User: The target is an HPr family protein of the phosphotransferase system (PTS), from Blautia.

Target sequence: MCERTVRFSEINEIKEFVSAACRCKFDIDVVSGRIVIDAKSILGMLSLNWDEELRVVYEEQDPQFENVLQKYMTS

Starting antibody Fv, with heavy (HC) and light (LC) chains each numbered sequentially: VH: QITLKESGPTLVKPTQTLTLTCTVSGFSVEDFILNWIRQPPGKALEWLGVILLNGFKVYNAAFMSRLTITKDNSKNQVVLTMNNMDPVDTATYYCARNFTRSSFDRFAYWGQGTLVTVSS VL: DIQMTQSPSSLSASVGDRVTITCKASQDDPGPPAWYQQKPGKAPKLLIYDLDTRATGVPDRFSGSGYGTDFTFTISSLQPEDIATYFCQQQYDFTITFGQGTKLEIK

Here is the predicted structure of the unmutated complex.
């Protein structure tokens, strides 16, 4: 189980993230407080509060996905 | 029990503005989103747009210049407004709820639909 | 925008037949599709989501599969009540797109 903390500052970053998530075969969750969103859901991701740090939770390491995550990691 | 119902005029003249209201029960529009989707007679479904939980609006680019979607949490309603109607806009208009709180892009619950005819 | 090309546009089959409908996405990295059944005068009904997951109450004769940009919907043994139009659905780049539909009839 992998977890990263990210922040998005504009809509195109969310589009890139969702596209990268859609290429993964494993489930990816994005957590904001009590809210859990499927990272592959563009409308779900757009519903999140973007001025907060978000937790990305996933089960497998994928080099392409990790490269995209690294752009937005806050730590 | 989850229900959705579209209401509004069934006949609109060209150039007029269409206003449709989706009234729901069994859930709150504060927790789920309502998409507007239409189907011209004998044709494919066309997604029109949605207002998200955070107030962000996402519209199909083909309609965005004419389209406004708003919601009223206290009335448990979502409203579609579409300006400058044309006969090609004749369609059955549906509101549809997303499947789960975590996935907003699948439509498990639909209203019965309302046929809107645009004719002089 | 992603275009979803669905084939065939119509199909006639006998009760008990295996029926296959395909959707092809125009973009290389589409998200997992959903499939809907629509009977005349009725709203669509969600059958399959996330590529291959059946919605609650959907019989196991309905299935979905796919790879890359090519997605398949299958009815393993056609029943009389399966007469309907079937649509695929995709989302990408803030757009939700439906296939044009496949009208399924019984011989």
């Amino acid at each position: 189980m992998c977890e990263r903390t990210v922040r998005f500052s504009e809509i195109n970053e969310i589009k890139e993230f969702v596209s990268a998530a859609c290429r993964c075969k494993f489930d990816i969750d994005v957590v904001s407080g009590r809210i859990v969103i499927d990272a592959k859901s563009i409308l779900g991701m757009l519903s999140l509060n973007w001025d907060e740090e978000l937790r990305v939770v996933y089960e497998e390491q994928d080099p392409q996905f990790e490269n995209v995550l690294q752009k937005y990691m806050t730590s | 029990q989850i229900t959705l119902k579209e209401s509004g005029p069934t006949l609109v003249k060209p150039t007029q503005t269409l206003t449709l209201t989706c009234t729901v029960s069994g859930f709150s529009v504060e927790d789920f989103i309502l998409n507007w989707i239409r189907q011209p007679p004998g044709k494919a479904l066309e997604w029109l747009g949605v207002i998200l939980l955070n107030g962000f609006k996402v519209y199909n680019a083909a309609f965005m210049s004419r389209l406004t979607i708003t919601k009223d949490n206290s009335k448990n309603q979502v409203v579609l407004t579409m300006n400058n109607m044309d006969p090609v806009d004749t369609a059955t208009y549906y509101c549809a709820r997303n499947f789960t709180r975590s996935s907003f892009d699948r439509f498990a619950y639909w209203g019965q639909g309302t046929l809107v005819t645009v004719s002089s | 925008d992603i275009q979803m090309t669905q084939s065939p546009s119509s199909l006639s089959a006998s009760v008990g037949d295996r029926v296959t409908i395909t959707c092809k996405a125009s973009q290389d990295d589409p998200g997992p599709p959903a499939w809907y059944q629509q009977k005349p005068g009725k709203a669509p009904k969600l059958l399959i989501y996330d590529l291959d997951t059946r919605a609650t109450g959907v019989p196991d004769r309905f299935s979905g599969s796919g790879y890359g940009t090519d997605f398949t919907f299958t009815i393993s043994s056609l029943q009389p009540e399966d007469i309907a139009t079937y649509f695929c659905q995709q989302q990408y780049d803030f757009t939700i797109t439906f296939g044009q539909g496949t009208k399924l009839e019984i011989k």

The structures and binding outcomes here are predictions, with no experimental measurements behind them.

HC Asp105, in CDR-H3, hydrogen-bonds to target Ser41 and the backbone of Ile42 and Leu43, and rests against Ser41 and Leu43. Would HC Asp105 to Leu be a step backward?

Expert: Yes, predicted binding worsens sharply, and no reliable bound arrangement emerges. Target Ile42 and Leu43 begin a helix, where exposed backbone NH groups suit a carboxylate. Leucine probably leaves them without a partner. The starting design remains the template, the best design so far, on which each trial builds.

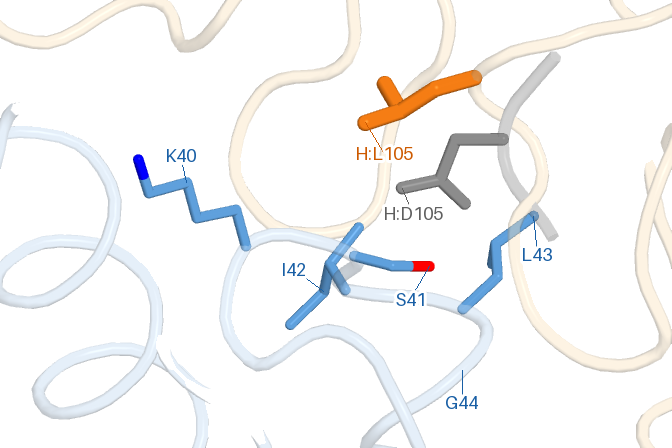
HC Asp105 to Leu, with the old side chain gray, the new one orange, and target residues including Ser41, Ile42 and Leu43 blue. In every panel, a dashed line is a polar contact in that particular model; a bond that most other predictions lack is treated as absent in the text.

User: HC Leu52, in CDR-H2, lies against target Leu43 and Leu46. If a variant combining HC Leu52 to Asn with HC Asp105 to Tyr were made, would it lose grip?

Expert: Yes, its grip is expected to loosen greatly, with no convincing placement on the target. Asparagine may weaken a hydrophobic contact while tyrosine disrupts the aspartate's hydrogen bonds, but this trial cannot separate the two. Neither is kept.

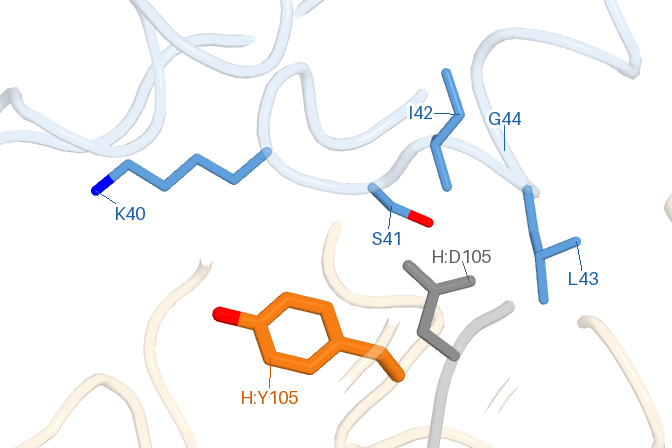
HC Asp105 to Tyr beside target Ser41, Ile42 and Leu43.

User: HC Val50, also in CDR-H2, touches target Leu43. Does HC Val50 to Leu hurt binding?

Expert: Yes, it badly hurts predicted binding, and the complex cannot be modelled with confidence. Both side chains are hydrophobic, so the likely problem is shape: the longer leucine may not fit beside target Leu43. Valine stays.

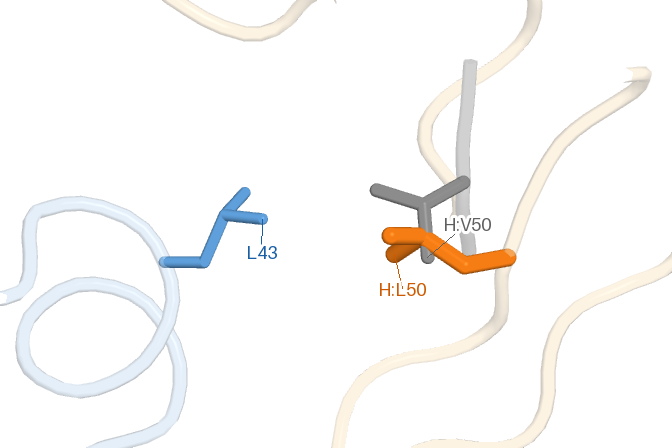
HC Val50 to Leu next to target Leu43.

User: HC Ser103, in CDR-H3, only grazes target Ser41. State how HC Ser103 to Thr alters the interaction.

Expert: It leaves the predicted interaction essentially unaltered. Threonine brushes target Asp38 and Ser41, so its extra methyl group seems to fit without adding anything useful. The template keeps serine.

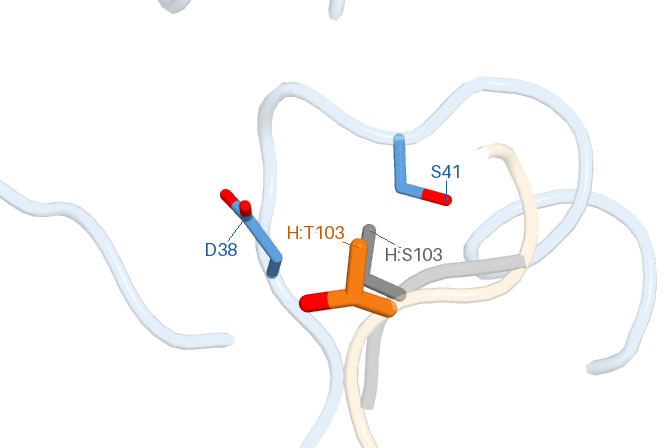
HC Ser103 to Thr near target Asp38 and Ser41.

User: Returning to the aspartate that bonds to target Ser41, Ile42 and Leu43, say whether HC Asp105 to Ile raises binding.

Expert: It doesn't; computed binding falls steeply, and no dependable pose is found. Like leucine, isoleucine has no side-chain hydrogen-bond acceptor, which supports the idea that this site needs one. Aspartate stays.

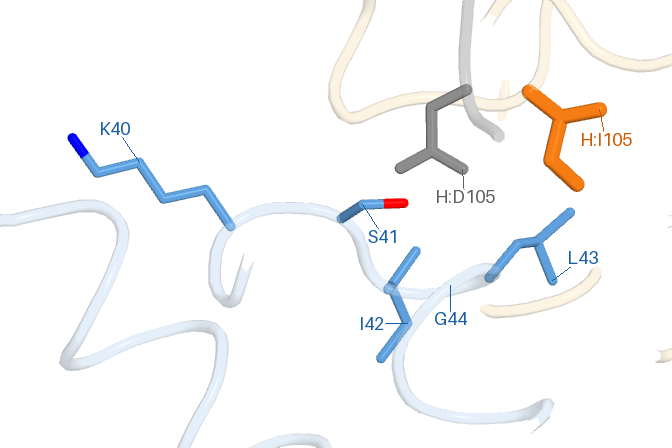
HC Asp105 to Ile beside target Ser41, Ile42 and Leu43.

User: HC Phe104, in CDR-H3, contacts target Leu43, Gly44 and Ser47 and makes a backbone hydrogen bond to Ser41. LC Ile96, in CDR-L3, skims target Leu43. Does HC Phe104 to Gly with LC Ile96 to Leu reduce binding?

Expert: No, it increases predicted binding, and this variant becomes the template. The binder shifts: the HC Gly104 backbone bonds to target Asp38, while LC Leu96 makes no lasting contact. HC Leu53 gains packing and a backbone hydrogen bond with target Ser47, and HC Arg101 settles against target Asp27. In exchange, HC Phe56 leaves target Ile11, and HC Ser102 loses its contact with target Ile37 and its backbone-to-backbone bond with Asp38.

Trading a bulky ring for flexible glycine may let the loop reseat, though neither substitution can be credited alone.

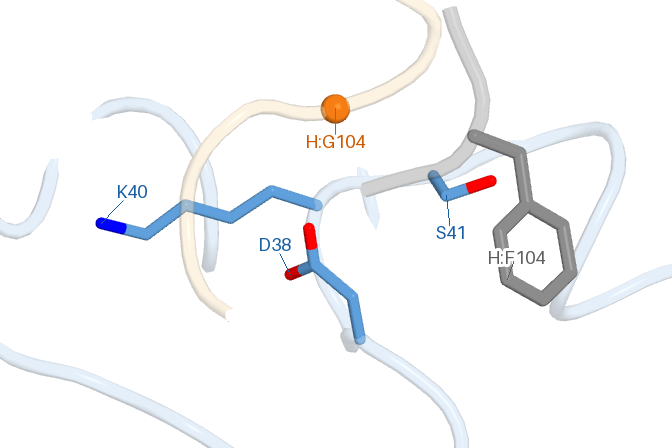
HC Phe104 to Gly near target Asp38, Lys40 and Ser41, with the old binder laid onto the new pose.

User: HC Ser102, in CDR-H3, now hydrogen-bonds to target Asp27 and, through its backbone, Asp38. LC Asp50, in CDR-L2, forms a salt bridge with target Lys25. Would HC Ser102 to Tyr with LC Asp50 to Ala be a step backward?

Expert: Yes, modelled binding becomes far worse, with no trustworthy pose to inspect. Tyrosine may crowd a tight polar site, and alanine cannot form the salt bridge. Either could be responsible, and both are dropped.

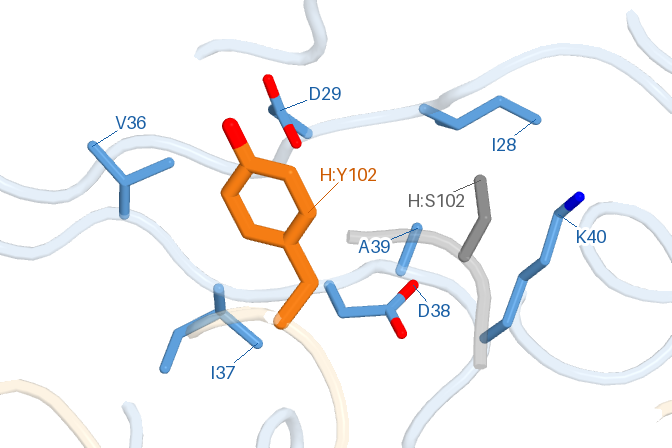
HC Ser102 to Tyr, overlaid on the template's pose near target Asp29, Ile37, Asp38 and Lys40.

User: HC Leu52 now sits against target Leu43, Leu46 and Ser47. If the HC Leu52 to Lys variant were made, would it lose grip?

Expert: Yes, its predicted grip loosens drastically, and it finds no credible seat on the target. Burying a charge against two leucines is probably too costly. The template is unchanged.

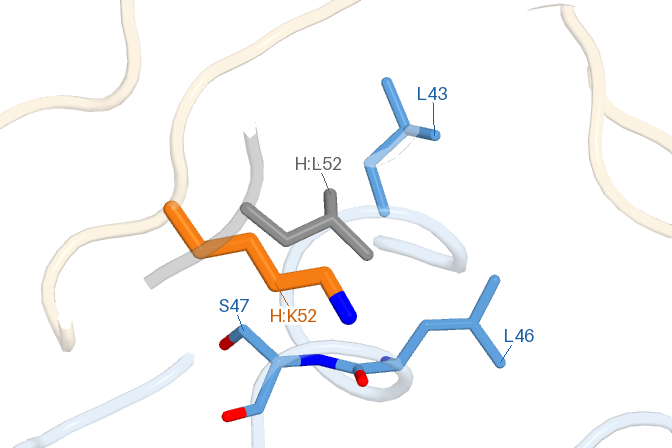
HC Leu52 to Lys beside target Leu43, Leu46 and Ser47.

User: LC Gln91, in CDR-L3, lightly touches target Ile42 and Leu43. Does LC Gln91 to Tyr hurt binding?

Expert: Yes, it is predicted to hurt, so glutamine stays. Tyrosine only grazes target Lys40 and Ile42. Elsewhere, HC Ser102 meets target Ile37, HC Arg106 forms a salt bridge with target Asp38, and LC Tyr92 reaches target Ser19. However, HC Ile33 loses target Leu43, and HC Ser102 loses its hydrogen bonds to target Asp27 and Asp38. The ring seems to push the interface into a poorer arrangement.

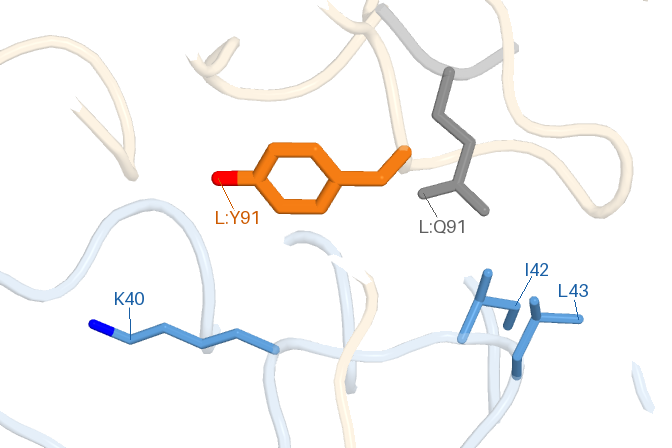
LC Gln91 to Tyr near target Lys40, Ile42 and Leu43.

User: LC Pro30, in CDR-L1, has no consistent contact with the target. State how LC Pro30 to Tyr alters the interaction.

Expert: The predicted interaction is enhanced, and the substitution joins the template. Tyrosine lies against target Val18, Ser19 and Ile42. Its ring probably helps by covering a partly hydrophobic helical surface that proline does not reach.

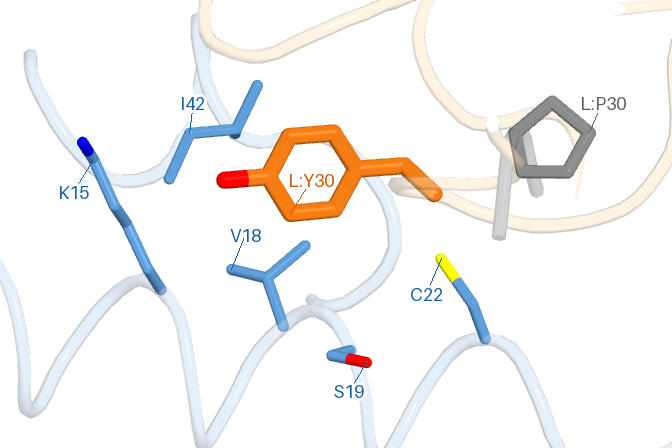
LC Pro30 to Tyr near target Val18, Ser19 and Ile42, with the old binder laid onto the new pose.

User: HC Phe99, in CDR-H3, makes no persistent target contact. Say whether HC Phe99 to Leu raises binding.

Expert: It doesn't; it lowers predicted binding, so phenylalanine stays. Leucine also stays clear of the target, and the contacts don't explain the result. The ring might support the loop's shape.

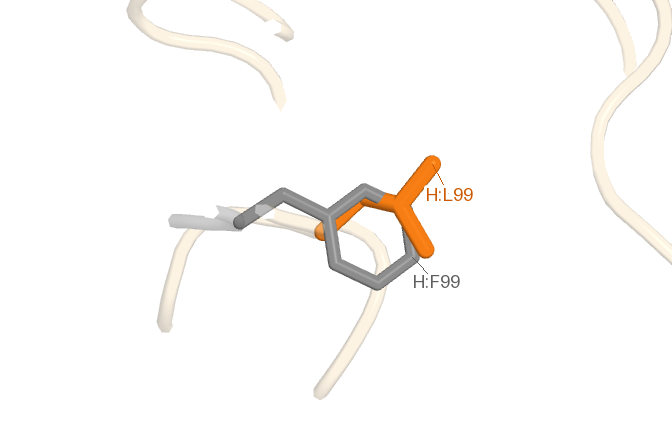
HC Phe99 to Leu, with no target residue close enough to be drawn.

User: HC Ser103 now makes a backbone hydrogen bond to target Asp38, while LC Leu51, in CDR-L2, has no stable target contact. Does HC Ser103 to Arg with LC Leu51 to Ala reduce binding?

Expert: Yes, it greatly reduces computed binding, and neither is kept. Arginine lacks that bond and merely brushes target Arg34, Ile35 and Val36, while alanine remains out of contact. LC Tyr30 gains target Lys15 and LC Gln91 gains target Ile42, but HC Val58 leaves target Leu43, and HC Arg101 loses its packing and salt bridge with target Asp27. The long arginine may displace CDR-H3, although the alanine could contribute indirectly.

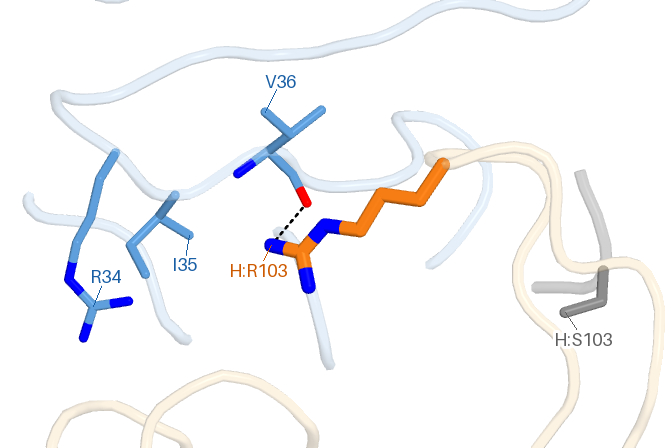
HC Ser103 to Arg near target Arg34, Ile35 and Val36, with the old binder laid onto the new pose.

User: LC Pro32, in CDR-L1, has no regular target contact, while LC Phe94, in CDR-L3, nestles among target Ile11, Lys15, Ile42 and Leu46. Would LC Pro32 to Leu with LC Phe94 to Ile be a step backward?

Expert: Yes, a large one in the predictions, so the template stands. LC Leu32 just reaches target Cys22, and LC Ile94 retains only target Leu46. HC Arg101 and HC Ser102 also lose their bonds to target Asp27. Isoleucine probably cannot span the patch the ring covers, but losing the proline may matter too.

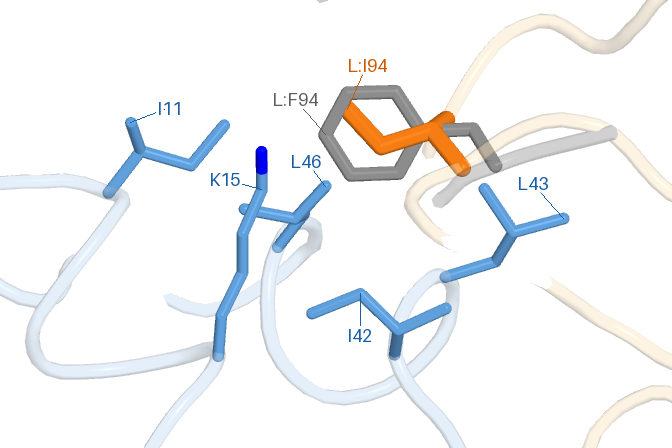
LC Phe94 to Ile among target Ile11, Lys15, Ile42 and Leu46.

User: Consider HC Ser103 to Arg together with LC Phe94 to Ile, changing the serine bonded to target Asp38 and the ring on that hydrophobic patch. Would this variant lose grip?

Expert: Yes, its grip is expected to loosen severely, and it is set aside. HC Arg103 holds no steady contact, and LC Ile94 only skims target Ile42, Leu43 and Leu46. HC Arg101 loses its salt bridge with target Asp29, and HC Ser102 its hydrogen bonds to target Asp27 and Asp38. Both substitutions plausibly unsettle the interface, but neither is tested alone.

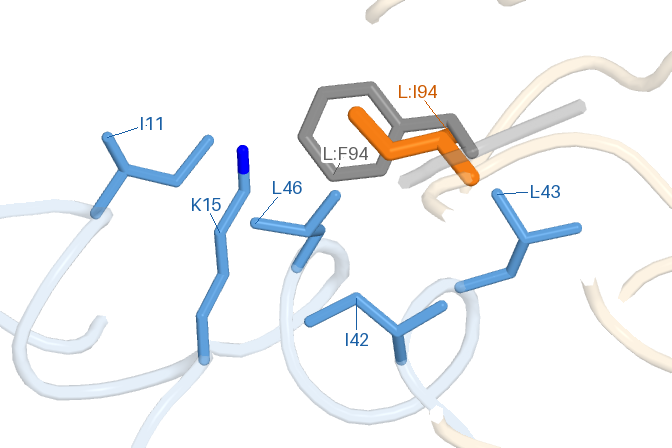
LC Phe94 to Ile with target Ile11, Lys15, Ile42, Leu43 and Leu46.

User: HC Leu53, in CDR-H2, rests on target Ser47 and hydrogen-bonds to it through its own backbone. Does HC Leu53 to Lys hurt binding?

Expert: Yes, it hurts predicted binding, so leucine stays. Lysine keeps both interactions, and HC Arg101 even gains packing against target Asp29, so the contacts do not account for the decline.

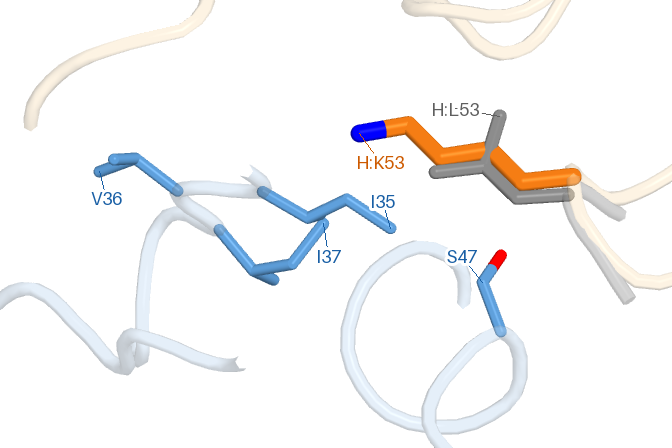
HC Leu53 to Lys near target Ile35, Val36, Ile37 and Ser47.

User: Which design is best overall, and what does this target want from a binder?

Expert: The best carries HC Phe104 to Gly, LC Ile96 to Leu and LC Pro30 to Tyr. It is predicted to bind far better than the start, with moderate confidence in its modelled interface.

Its sequence: VH: QITLKESGPTLVKPTQTLTLTCTVSGFSVEDFILNWIRQPPGKALEWLGVILLNGFKVYNAAFMSRLTITKDNSKNQVVLTMNNMDPVDTATYYCARNFTRSSGDRFAYWGQGTLVTVSS VL: DIQMTQSPSSLSASVGDRVTITCKASQDDYGPPAWYQQKPGKAPKLLIYDLDTRATGVPDRFSGSGYGTDFTFTISSLQPEDIATYFCQQQYDFTLTFGQGTKLEIK

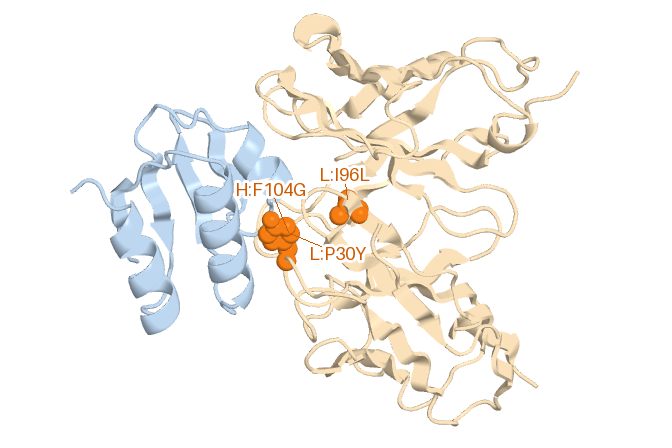
The whole final complex, with the target pale blue, the binder pale orange, and side chains that differ from the start as orange spheres.

The predictions favor an aspartate at HC 105, bonding to target Ser41 and the start of the adjoining helix. Around it they favor closely fitted hydrophobic side chains: HC Val50 and HC Leu52 on target Leu43, with aromatic LC Tyr30 over target Val18, Ser19 and Ile42, and probably LC Phe94 over target Ile11, Ile42 and Leu46.

Small residues at HC 102 to 104 appear to let the CDR-H3 backbone bond to target Asp38. Complementary charges surround this core, though none is tested alone: HC Arg101 meets target Asp27, Asp29 and Glu59, LC Asp50 and LC Asp52 meet target Lys25, and LC Asp93 meets target Lys15.

The predictions disfavor hydrophobic replacements at HC 105, lysine at HC 52 or HC 53, extra bulk at HC 50 or LC 91, and trimming HC Phe99 to leucine, even though that ring makes no lasting contact with the target.